# A helical minibinder against fibrinogen-like protein 1

The starting design was a 65-residue minibinder that laid two helices against fibrinogen-like protein 1. All structures and outcomes described here were computed, and none was tested experimentally.

Target sequence: METDGGGWTVIQRRQDGSVNFDRSWSEYKDGFGDLHTEYWLGNAHIHDLSSQGDYTLRIDLEDWSSLHKHALYQSFSIEDEATQFRLHVSGFSGTVEDSFSWYHDKQGFSTPDTGNVCAEISHAGWWYNQCFYANLNGVYYKGGRYSPKVKNPLGPDGIVWFTWKDSDYYSLRRVSMMIRPRTFRPHLSP

Starting binder: NLEEEYKKEREKLVKAYLKEKLKIIKKYVGKDGDKLEEAYKRLQKLEEEFQKKLKKAKREFEAKQ

The two are predicted to dock like this:
């Protein structure tokens, strides 16, 4: 990934809804999807990478009006499986308001098959709190805005960055999550 | 400053909204037809009340500028 001087490893991508993200613990652990379109790298691999040293996380976001924004977190890692891949994320900057670190930092990962009610209603694996302020692994809703259904009202479950629209009922069009080693001599371009 | 106070107020409103929403969800998880319609109505009411609180907080912040 050549964004911001290159060196990025993409750990997650959303773009068209071609890949089902309603997946089990083992699938989120090992990875799933298609590296050229939509995928999740795998929590075991993300742990292996982010535990080798100091890593930065970049999140690129795009809505259905082609507005692009990003979040940058100077420090990112996840713990191993024994802690449910607990998230560590801090050092926020970017063009978007933070919907991630203040609410999700230190949370364990859960998937729909683990008995976690947040994962069940969101149809995704994520680092849930009660439940989420951001969820980038949610259901792909074309057109952005979506609403609860009378027969299936428990939600939300979209691709959500709450502060984008001050709502958890707006689903984004494109998302990339990517990590790279934090360098001692940074050449950081916003 | 006023911007930091507004941000903290929004975070409080959001945390309360998310907590209350989860309380409703837990009550209705695993229920069927008529109960899910009840959940739908409760969640819609919560959303409407939350959006009103967000709008009020924003108007109060702008009035202090």
């Amino acid at each position: 990934m050549e964004t911001d001087g290159g060196g990025w490893t993409v750990i997650q991508r959303r773009q068209d809804g071609s890949v089902n993200f309603d997946r089990s613990w083992s699938e989120y652990k090992d990875g799933f999807g298609d590296l050229h379109t939509e995928y999740w790298l795998g929590n075991a691999h993300i742990h292996d990478l982010s535990s080798q040293g100091d890593y930065t996380l970049r999140i690129d976001l795009e809505d259905w009006s082609s507005l692009h924004k990003h979040a940058l977190y100077q420090s990112f890692s996840i713990e191993d499986e024994a802690t449910q891949f607990r998230l560590h994320v801090s050092g926020f900057s970017g063009t978007v308001e933070d919907s991630f670190s203040w609410y999700h930092d230190k949370q364990g990962f859960s998937t729909p098959d683990t008995g976690n009610v947040c994962a069940e209603i969101s149809h995704a694996g994520w680092w849930y709190n009660q439940c989420f302020y951001a969820n980038l692994n949610g259901v792909y809703y074309k057109g952005g805005r979506y609403s609860p259904k009378v027969k299936n009202p428990l939600g939300p479950d979209g691709i959500v960055w709450f502060t984008w629209k001050d709502s958890d009922y707006y689903s984004l069009r494109r998302v990339s999550m990517m990590i790279r080693p934090r360098t001692f001599r940074p050449h950081l371009s916003p | 400053n006023l911007e930091e106070e507004y941000k903290k107020e929004r975070e409080k409103l959001v945390k309360a909204y998310l907590k209350e929403k989860l309380k409703i969800i837990k009550k209705y998880v695993g229920k069927d037809g008529d109960k899910l319609e009840e959940a739908y109505k409760r969640l819609q009411k919560l959303e409407e009340e939350f959006q009103k609180k967000l709008k009020k907080a924003k108007r109060e912040f702008e009035a202090k500028q």

The binder's first helix ran from the target's acidic Glu97 and Asp166, past aromatic Trp102, Tyr103, Tyr133 and Phe162, to Val117 and Ile121. Its second helix lay along target loops spanning Pro148 to Leu154 and Asp166 to Tyr169. Below, residues numbered up to 65 are the binder's and higher numbers the target's. Each variant was built on, and compared with, the best design so far, called the baseline.

## 1. E4A, L18R and V29H

Binder Glu4 had no steady contact, Leu18 rested on target Tyr103, and Val29 grazed Val117 and Leu154. The variant's predicted affinity came out about even with the baseline, which was retained.

Arg18 formed a salt bridge with Asp168 and a hydrogen bond to the Phe132 backbone, while His29 hydrogen-bonded to Glu120. Lost contacts with Trp102 and Cys118 may have offset these gains.

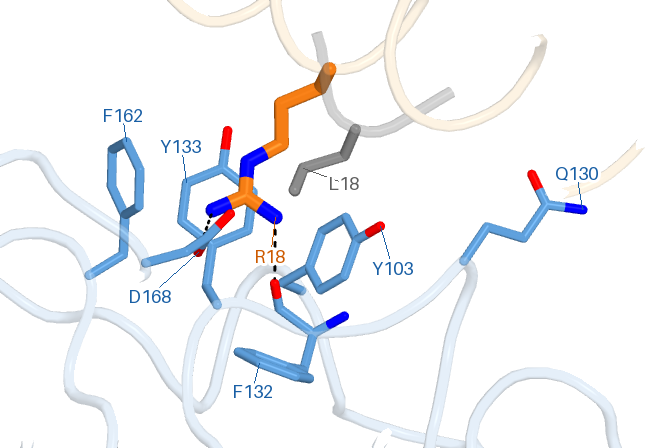
L18R is shown near target Tyr103, Phe132 and Asp168, with the old side chain gray, the new one orange and target residues blue. Dashes in these pictures mark polar contacts in a single prediction; only those that persist from model to model count as bonds in the text.

## 2. E11D, L43Q and L54K

Binder Glu11 lay against target Trp102, Leu43 against Pro153, and Leu54 just reached Asp166. The swaps were classed as affinity-reducing in the prediction and were dropped.

Gln43 and Lys54 found backbone hydrogen bonds at Leu154 and Asp166, but Gln43 left Pro153 and the shorter Asp11 left Trp102. The polar bonds apparently did not repay the lost packing.

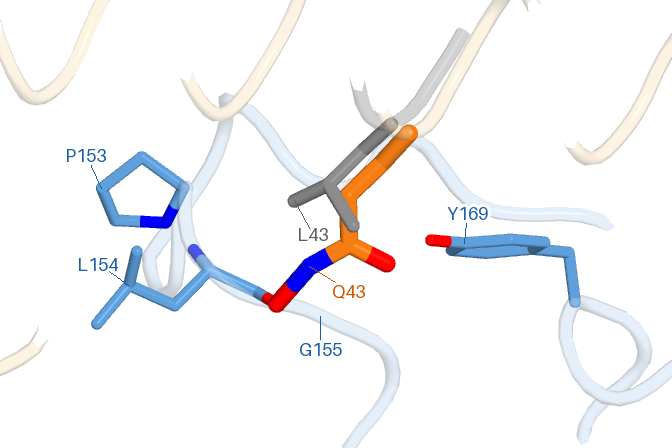
L43Q is shown beside target Pro153 and Leu154.

## 3. K15I, K21R and Y40V

Binder Lys15 touched target Trp102, Lys21 met Pro156 and paired with Asp168, and Tyr40 covered Pro148, Lys149, Val150 and Pro153. Given these swaps, the binder was expected to bind much as before, and the baseline stood.

Ile15 and Arg21 preserved their predecessors' contacts. Val40 held only Pro153, suggesting that the tyrosine's wider coverage was dispensable here.

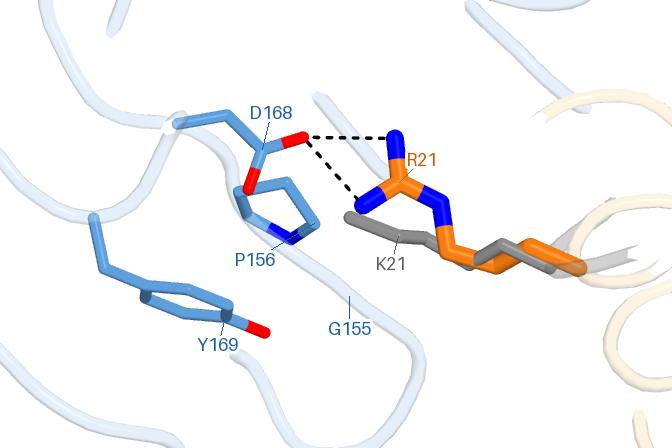
K21R is shown with target Pro156 and Asp168.

## 4. L18M, K19F and L54F

Binder Leu18 sat on target Tyr103, while Lys19 and Leu54 brushed Gln130 and Asp166, respectively. The variant was predicted to bind less avidly than the baseline and was set aside.

Met18 added Phe162 and Phe54 leaned on Asp166, but Phe19 still only skimmed Gln130. Binder Val14 lost Phe162 and Leu22 lost Cys118, so the added hydrophobic bulk may merely have displaced existing contacts.

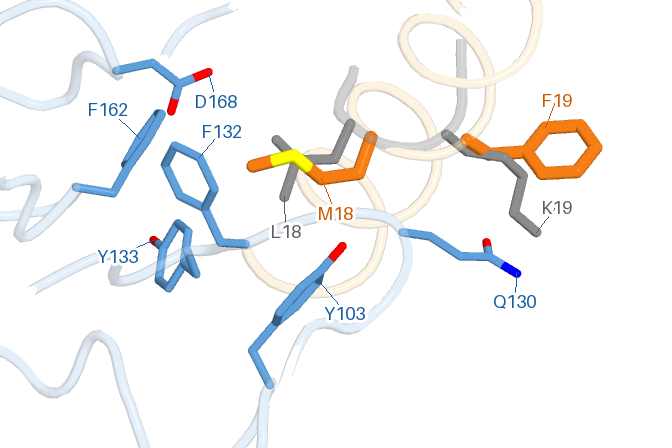
L18M and K19F are shown near target Tyr103, Gln130 and Phe162.

## 5. V14W, E37W and Y40W

Binder Val14 nestled against target Tyr133 and Phe162, Glu37 touched Val150, and Tyr40 spanned the loop from Pro148 to Pro153. Predicted affinity came out far behind the baseline, and the swaps were discarded.

Trp14 additionally reached Trp102 and Asp168, but Trp37 found no steady partner and Trp40 kept only Pro148. Binder Tyr17 also lost its hydrogen bond to Asp168. The large rings plausibly disturbed the seating of the helices.

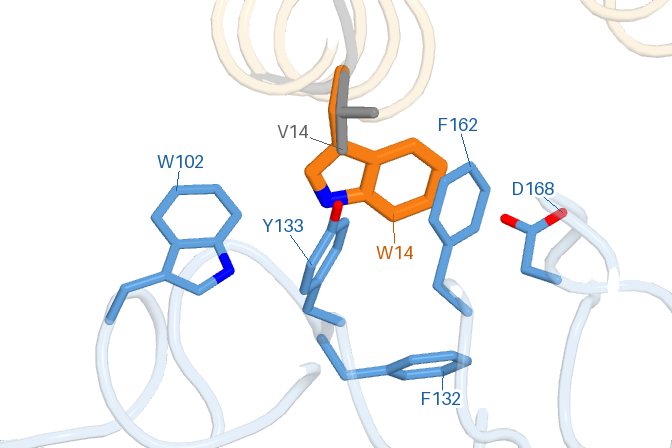
V14W is shown among target Trp102, Tyr133 and Phe162.

## 6. R10Y, L18A and F50Y

Binder Arg10 formed salt bridges with target Glu97 and Asp166, Leu18 contacted Tyr103, and Phe50 met Phe162. The prediction placed this variant in the affinity-reducing class, leaving the baseline unchanged.

Tyr10 lay against Tyr133, Phe162 and Thr163 and hydrogen-bonded to Asp166, but could not replace the charge pairing. Ala18 scarcely reached Tyr103, and Tyr50 had no steady contact. Any of these losses could have contributed.

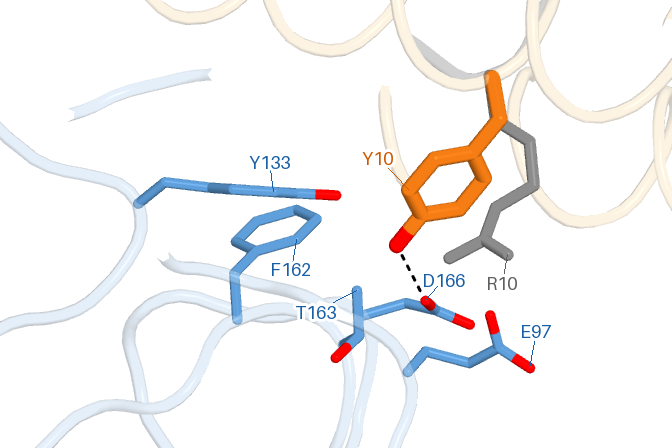
R10Y is shown with target Glu97, Phe162 and Asp166.

## 7. V14Q, I25L and L43I

Binder Val14 contacted target Tyr133 and Phe162, Ile25 touched Ile121, and Leu43 rested on Pro153. With these swaps the binder was expected to bind worse, so none was kept.

Gln14 hydrogen-bonded to Tyr133 and Asp166, and Leu25 extended to Leu154 and Gly155. However, Ile43 left Pro153 and binder Leu36 lost Leu154. The second helix's looser hold on that loop may have outweighed the gains.

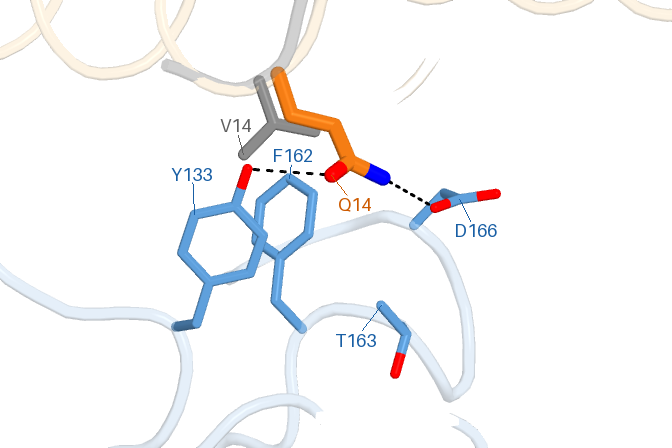
V14Q is shown beside target Tyr133, Phe162 and Asp166.

## 8. K15T, K21G and Y40N

Binder Lys15 lay on target Trp102, Lys21 engaged Pro156 and Asp168, and Tyr40 covered the Pro148 to Pro153 loop. The variant was predicted to bind far less avidly than the baseline and was rejected.

Thr15 and Asn40 made only glancing contacts, and Gly21 had no steady one. Since isoleucine, arginine and valine had been tolerated at these positions, the likely problem was lost nonpolar packing and charge pairing, perhaps compounded by glycine's poor helix propensity.

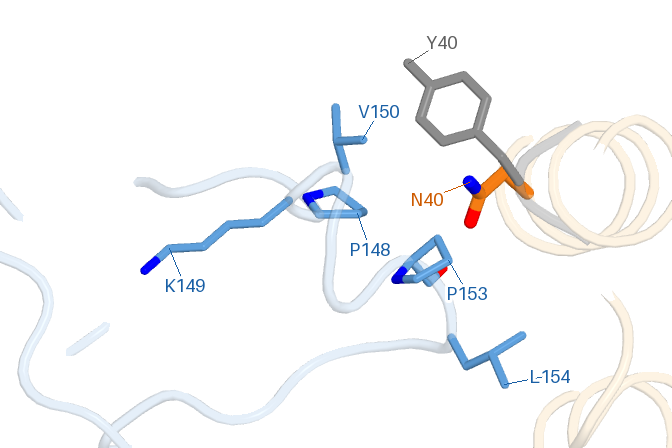
Y40N is shown beside the target loop from Pro148 to Leu154.

## 9. E11R, V14S and Q44E

Binder Glu11 touched target Trp102, Val14 met Tyr133 and Phe162, and Gln44 had no steady partner. Predicted affinity came out ahead, and this variant became the baseline.

Arg11 stayed on Trp102, Ser14 kept only Tyr133, and Glu44 remained free. Contacts with Val150 disappeared, so the contacts alone did not explain the gain. Replacing an acid near target Asp98, or reducing bulk at position 14, may have helped.

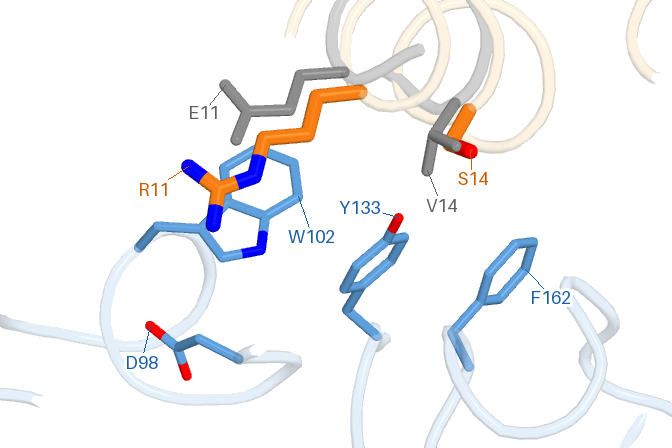
V14S and E11R are shown with target Asp98, Trp102, Tyr133 and Phe162.

## 10. R11Y, L18E and F50L

In the new baseline, binder Arg11 rested on target Trp102, Leu18 on Tyr103 and Tyr133, and Phe50 on Phe162. The combination was classed as strongly affinity-reducing in the model and was not adopted.

Glu18 brought a negative charge close to Asp168, which was probably repulsive. Tyr11 and Leu50 only grazed their aromatic partners, and binder Lys15 also left Trp102.

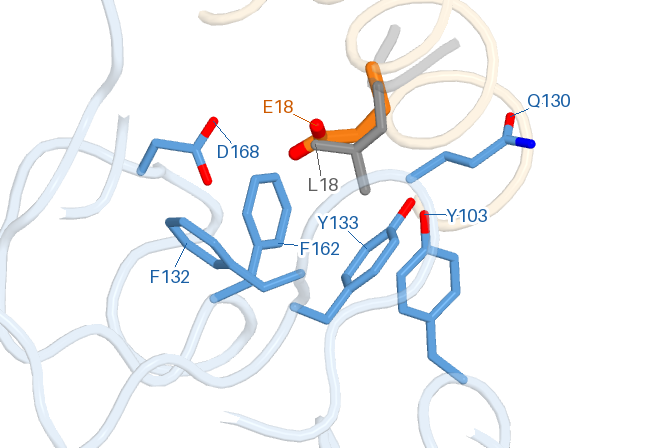
L18E is shown near target Tyr103, Tyr133 and Asp168.

## 11. R10K, L18R and K21R

Binder Arg10 now paired only with target Glu97, Leu18 touched Tyr103 and Tyr133, and Lys21 engaged Pro156 and Asp168. Given these swaps, the binder was expected to bind better, and all were carried forward.

Lys10 bridged both Glu97 and Asp166. Arg18 kept both tyrosines, hydrogen-bonded to the Phe132 backbone and took over the Asp168 salt bridge, while Arg21 stayed on Pro156. Arginine's long stem and charged tip seemed suited to a site mixing rings with an acid. Yet L18R and K21R had each appeared in a neutral variant, so no single swap could be credited.

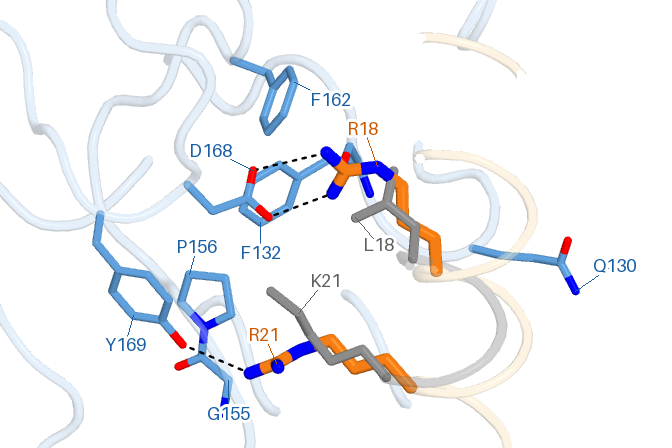
L18R and K21R are shown with target Phe132, Pro156 and Asp168.

## 12. R18E, K19R and A39P

Binder Arg18 engaged target Tyr103, Phe132, Tyr133 and Asp168, while Lys19 skimmed Gln130 and Ala39 skimmed Leu154. The variant was predicted to bind less avidly than the baseline and was dropped.

Glu18 shifted to Gln130 and replaced attraction to Asp168 with likely repulsion. Neither Arg19 nor Pro39 held a steady contact, and proline may also have strained the second helix.

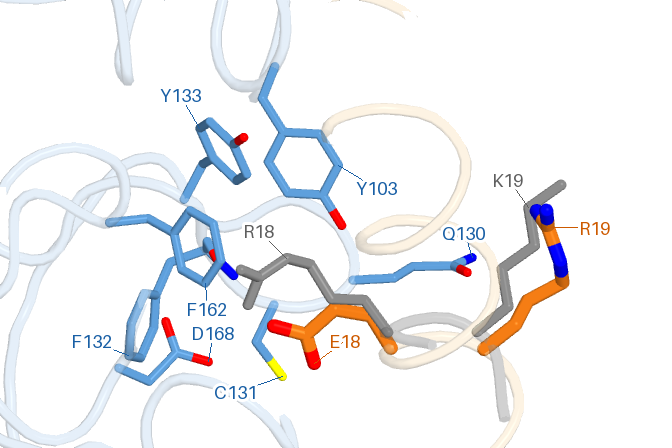
R18E and K19R are shown near target Gln130, Tyr133 and Asp168.

## 13. L22G, L36I and L43V

Binder Leu22 lay against target Gln130, Leu36 against Pro153 and Leu154, and Leu43 against Leu154. Predicted affinity fell far behind the baseline, which stayed in place.

Gly22 and Val43 hardly reached their partners, Ile36 lost Pro153, and binder Ile25 slipped off Leu154. The hydrophobic grip on this loop had apparently loosened, and glycine and beta-branched residues also favor helices less than leucine does.

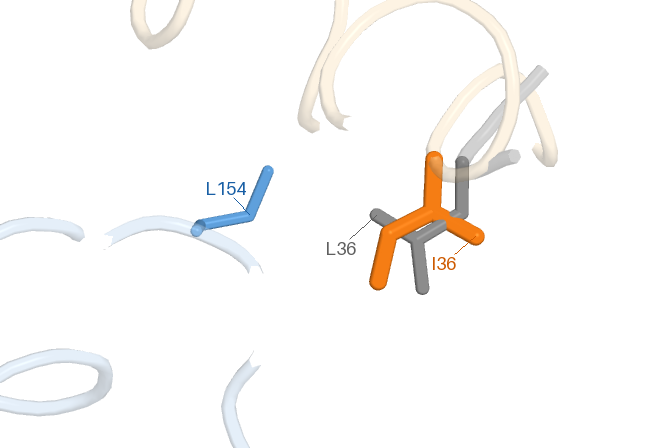
L36I is shown beside target Leu154, with the old binder laid onto the new pose.

## 14. R11Q, S14A and K19E

Binder Arg11 contacted target Trp102, Ser14 touched Tyr133, and Lys19 brushed Gln130. The predicted classification was affinity-neutral, and the baseline was kept.

Each replacement retained the same contact, although binder Lys15 left Trp102. This suggested that neither the charge at position 11 nor the hydroxyl at position 14 was essential.

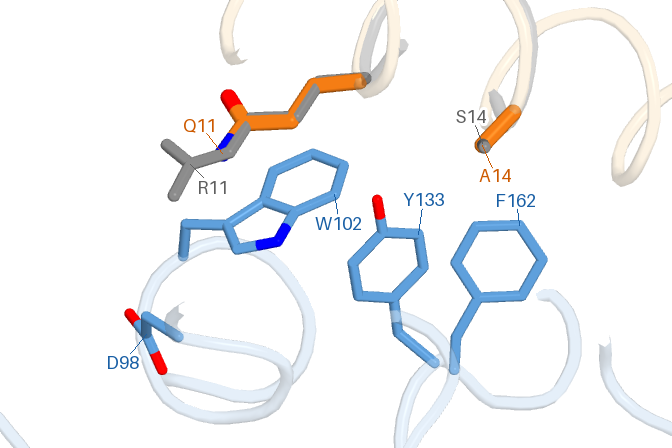
R11Q and S14A are shown with target Trp102 and Tyr133.

## 15. Y6R, R18V and I25Y

Binder Tyr6 grazed target Asp166, Arg18 linked the Tyr103 and Tyr133 rings with Phe132 and Asp168, and Ile25 met Ile121 and Leu154. With these swaps the binder was expected to bind much worse, and they were discarded.

Arg6 gained a salt bridge with Glu97, and Tyr25 kept the isoleucine's partners. Val18 was too short to maintain the arginine's interactions, the most evident candidate for the decline.

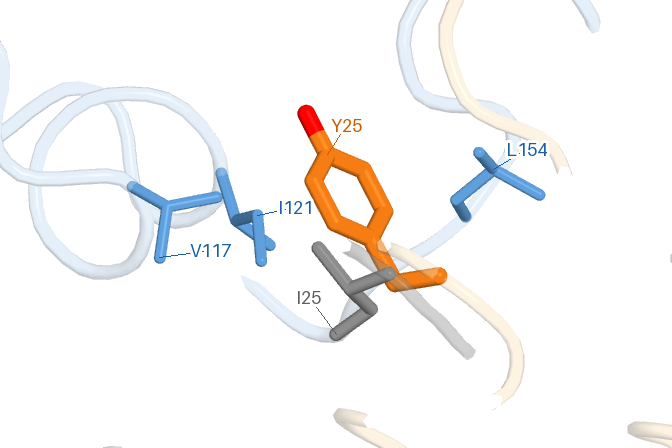
I25Y is shown among target Val117, Ile121 and Leu154.

## The final design and what the target favors

The best design was variant 11, carrying R10K, E11R, V14S, L18R, K21R and Q44E. It was predicted to bind better than the start, through a confidently modelled interface.

Final binder: NLEEEYKKEKRKLSKAYRKERLKIIKKYVGKDGDKLEEAYKRLEKLEEEFQKKLKKAKREFEAKQ

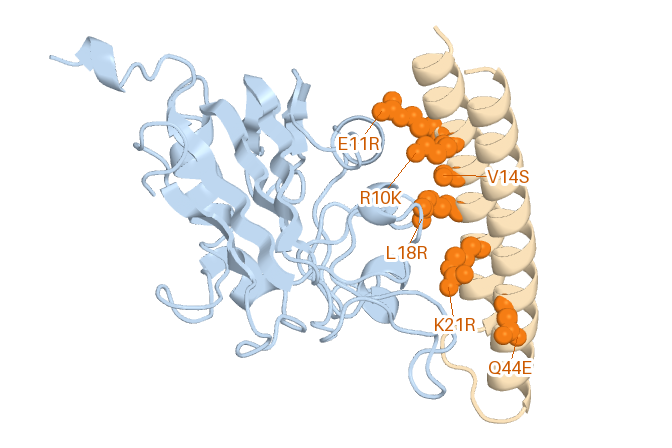
The final complex is shown with the target pale blue, the binder pale orange and the changed side chains as orange spheres.

Because swaps came in groups, the preferences at single positions remained inferences. On the binder's first helix, the predictions favored a positive charge at position 10 for target Glu97 and Asp166, and arginine at 18 for Tyr103, Tyr133, the Phe132 backbone and Asp168. They also favored a small residue at 14 against Tyr133, enough side-chain length at 11 and 15 to reach Trp102, and lysine or arginine at 21 over Pro156.

Elsewhere they favored retaining hydrophobic packing: binder Leu22 against target Gln130, Ile25 against Ile121, Leu36 and Leu43 at the Pro153 and Leu154 loop, and Phe50 against Phe162. Position 40 accepted tyrosine or valine. They disfavored variants with acidic or short residues at 18, bulk at 14, replacements for Leu43, or glycine or proline within the helices.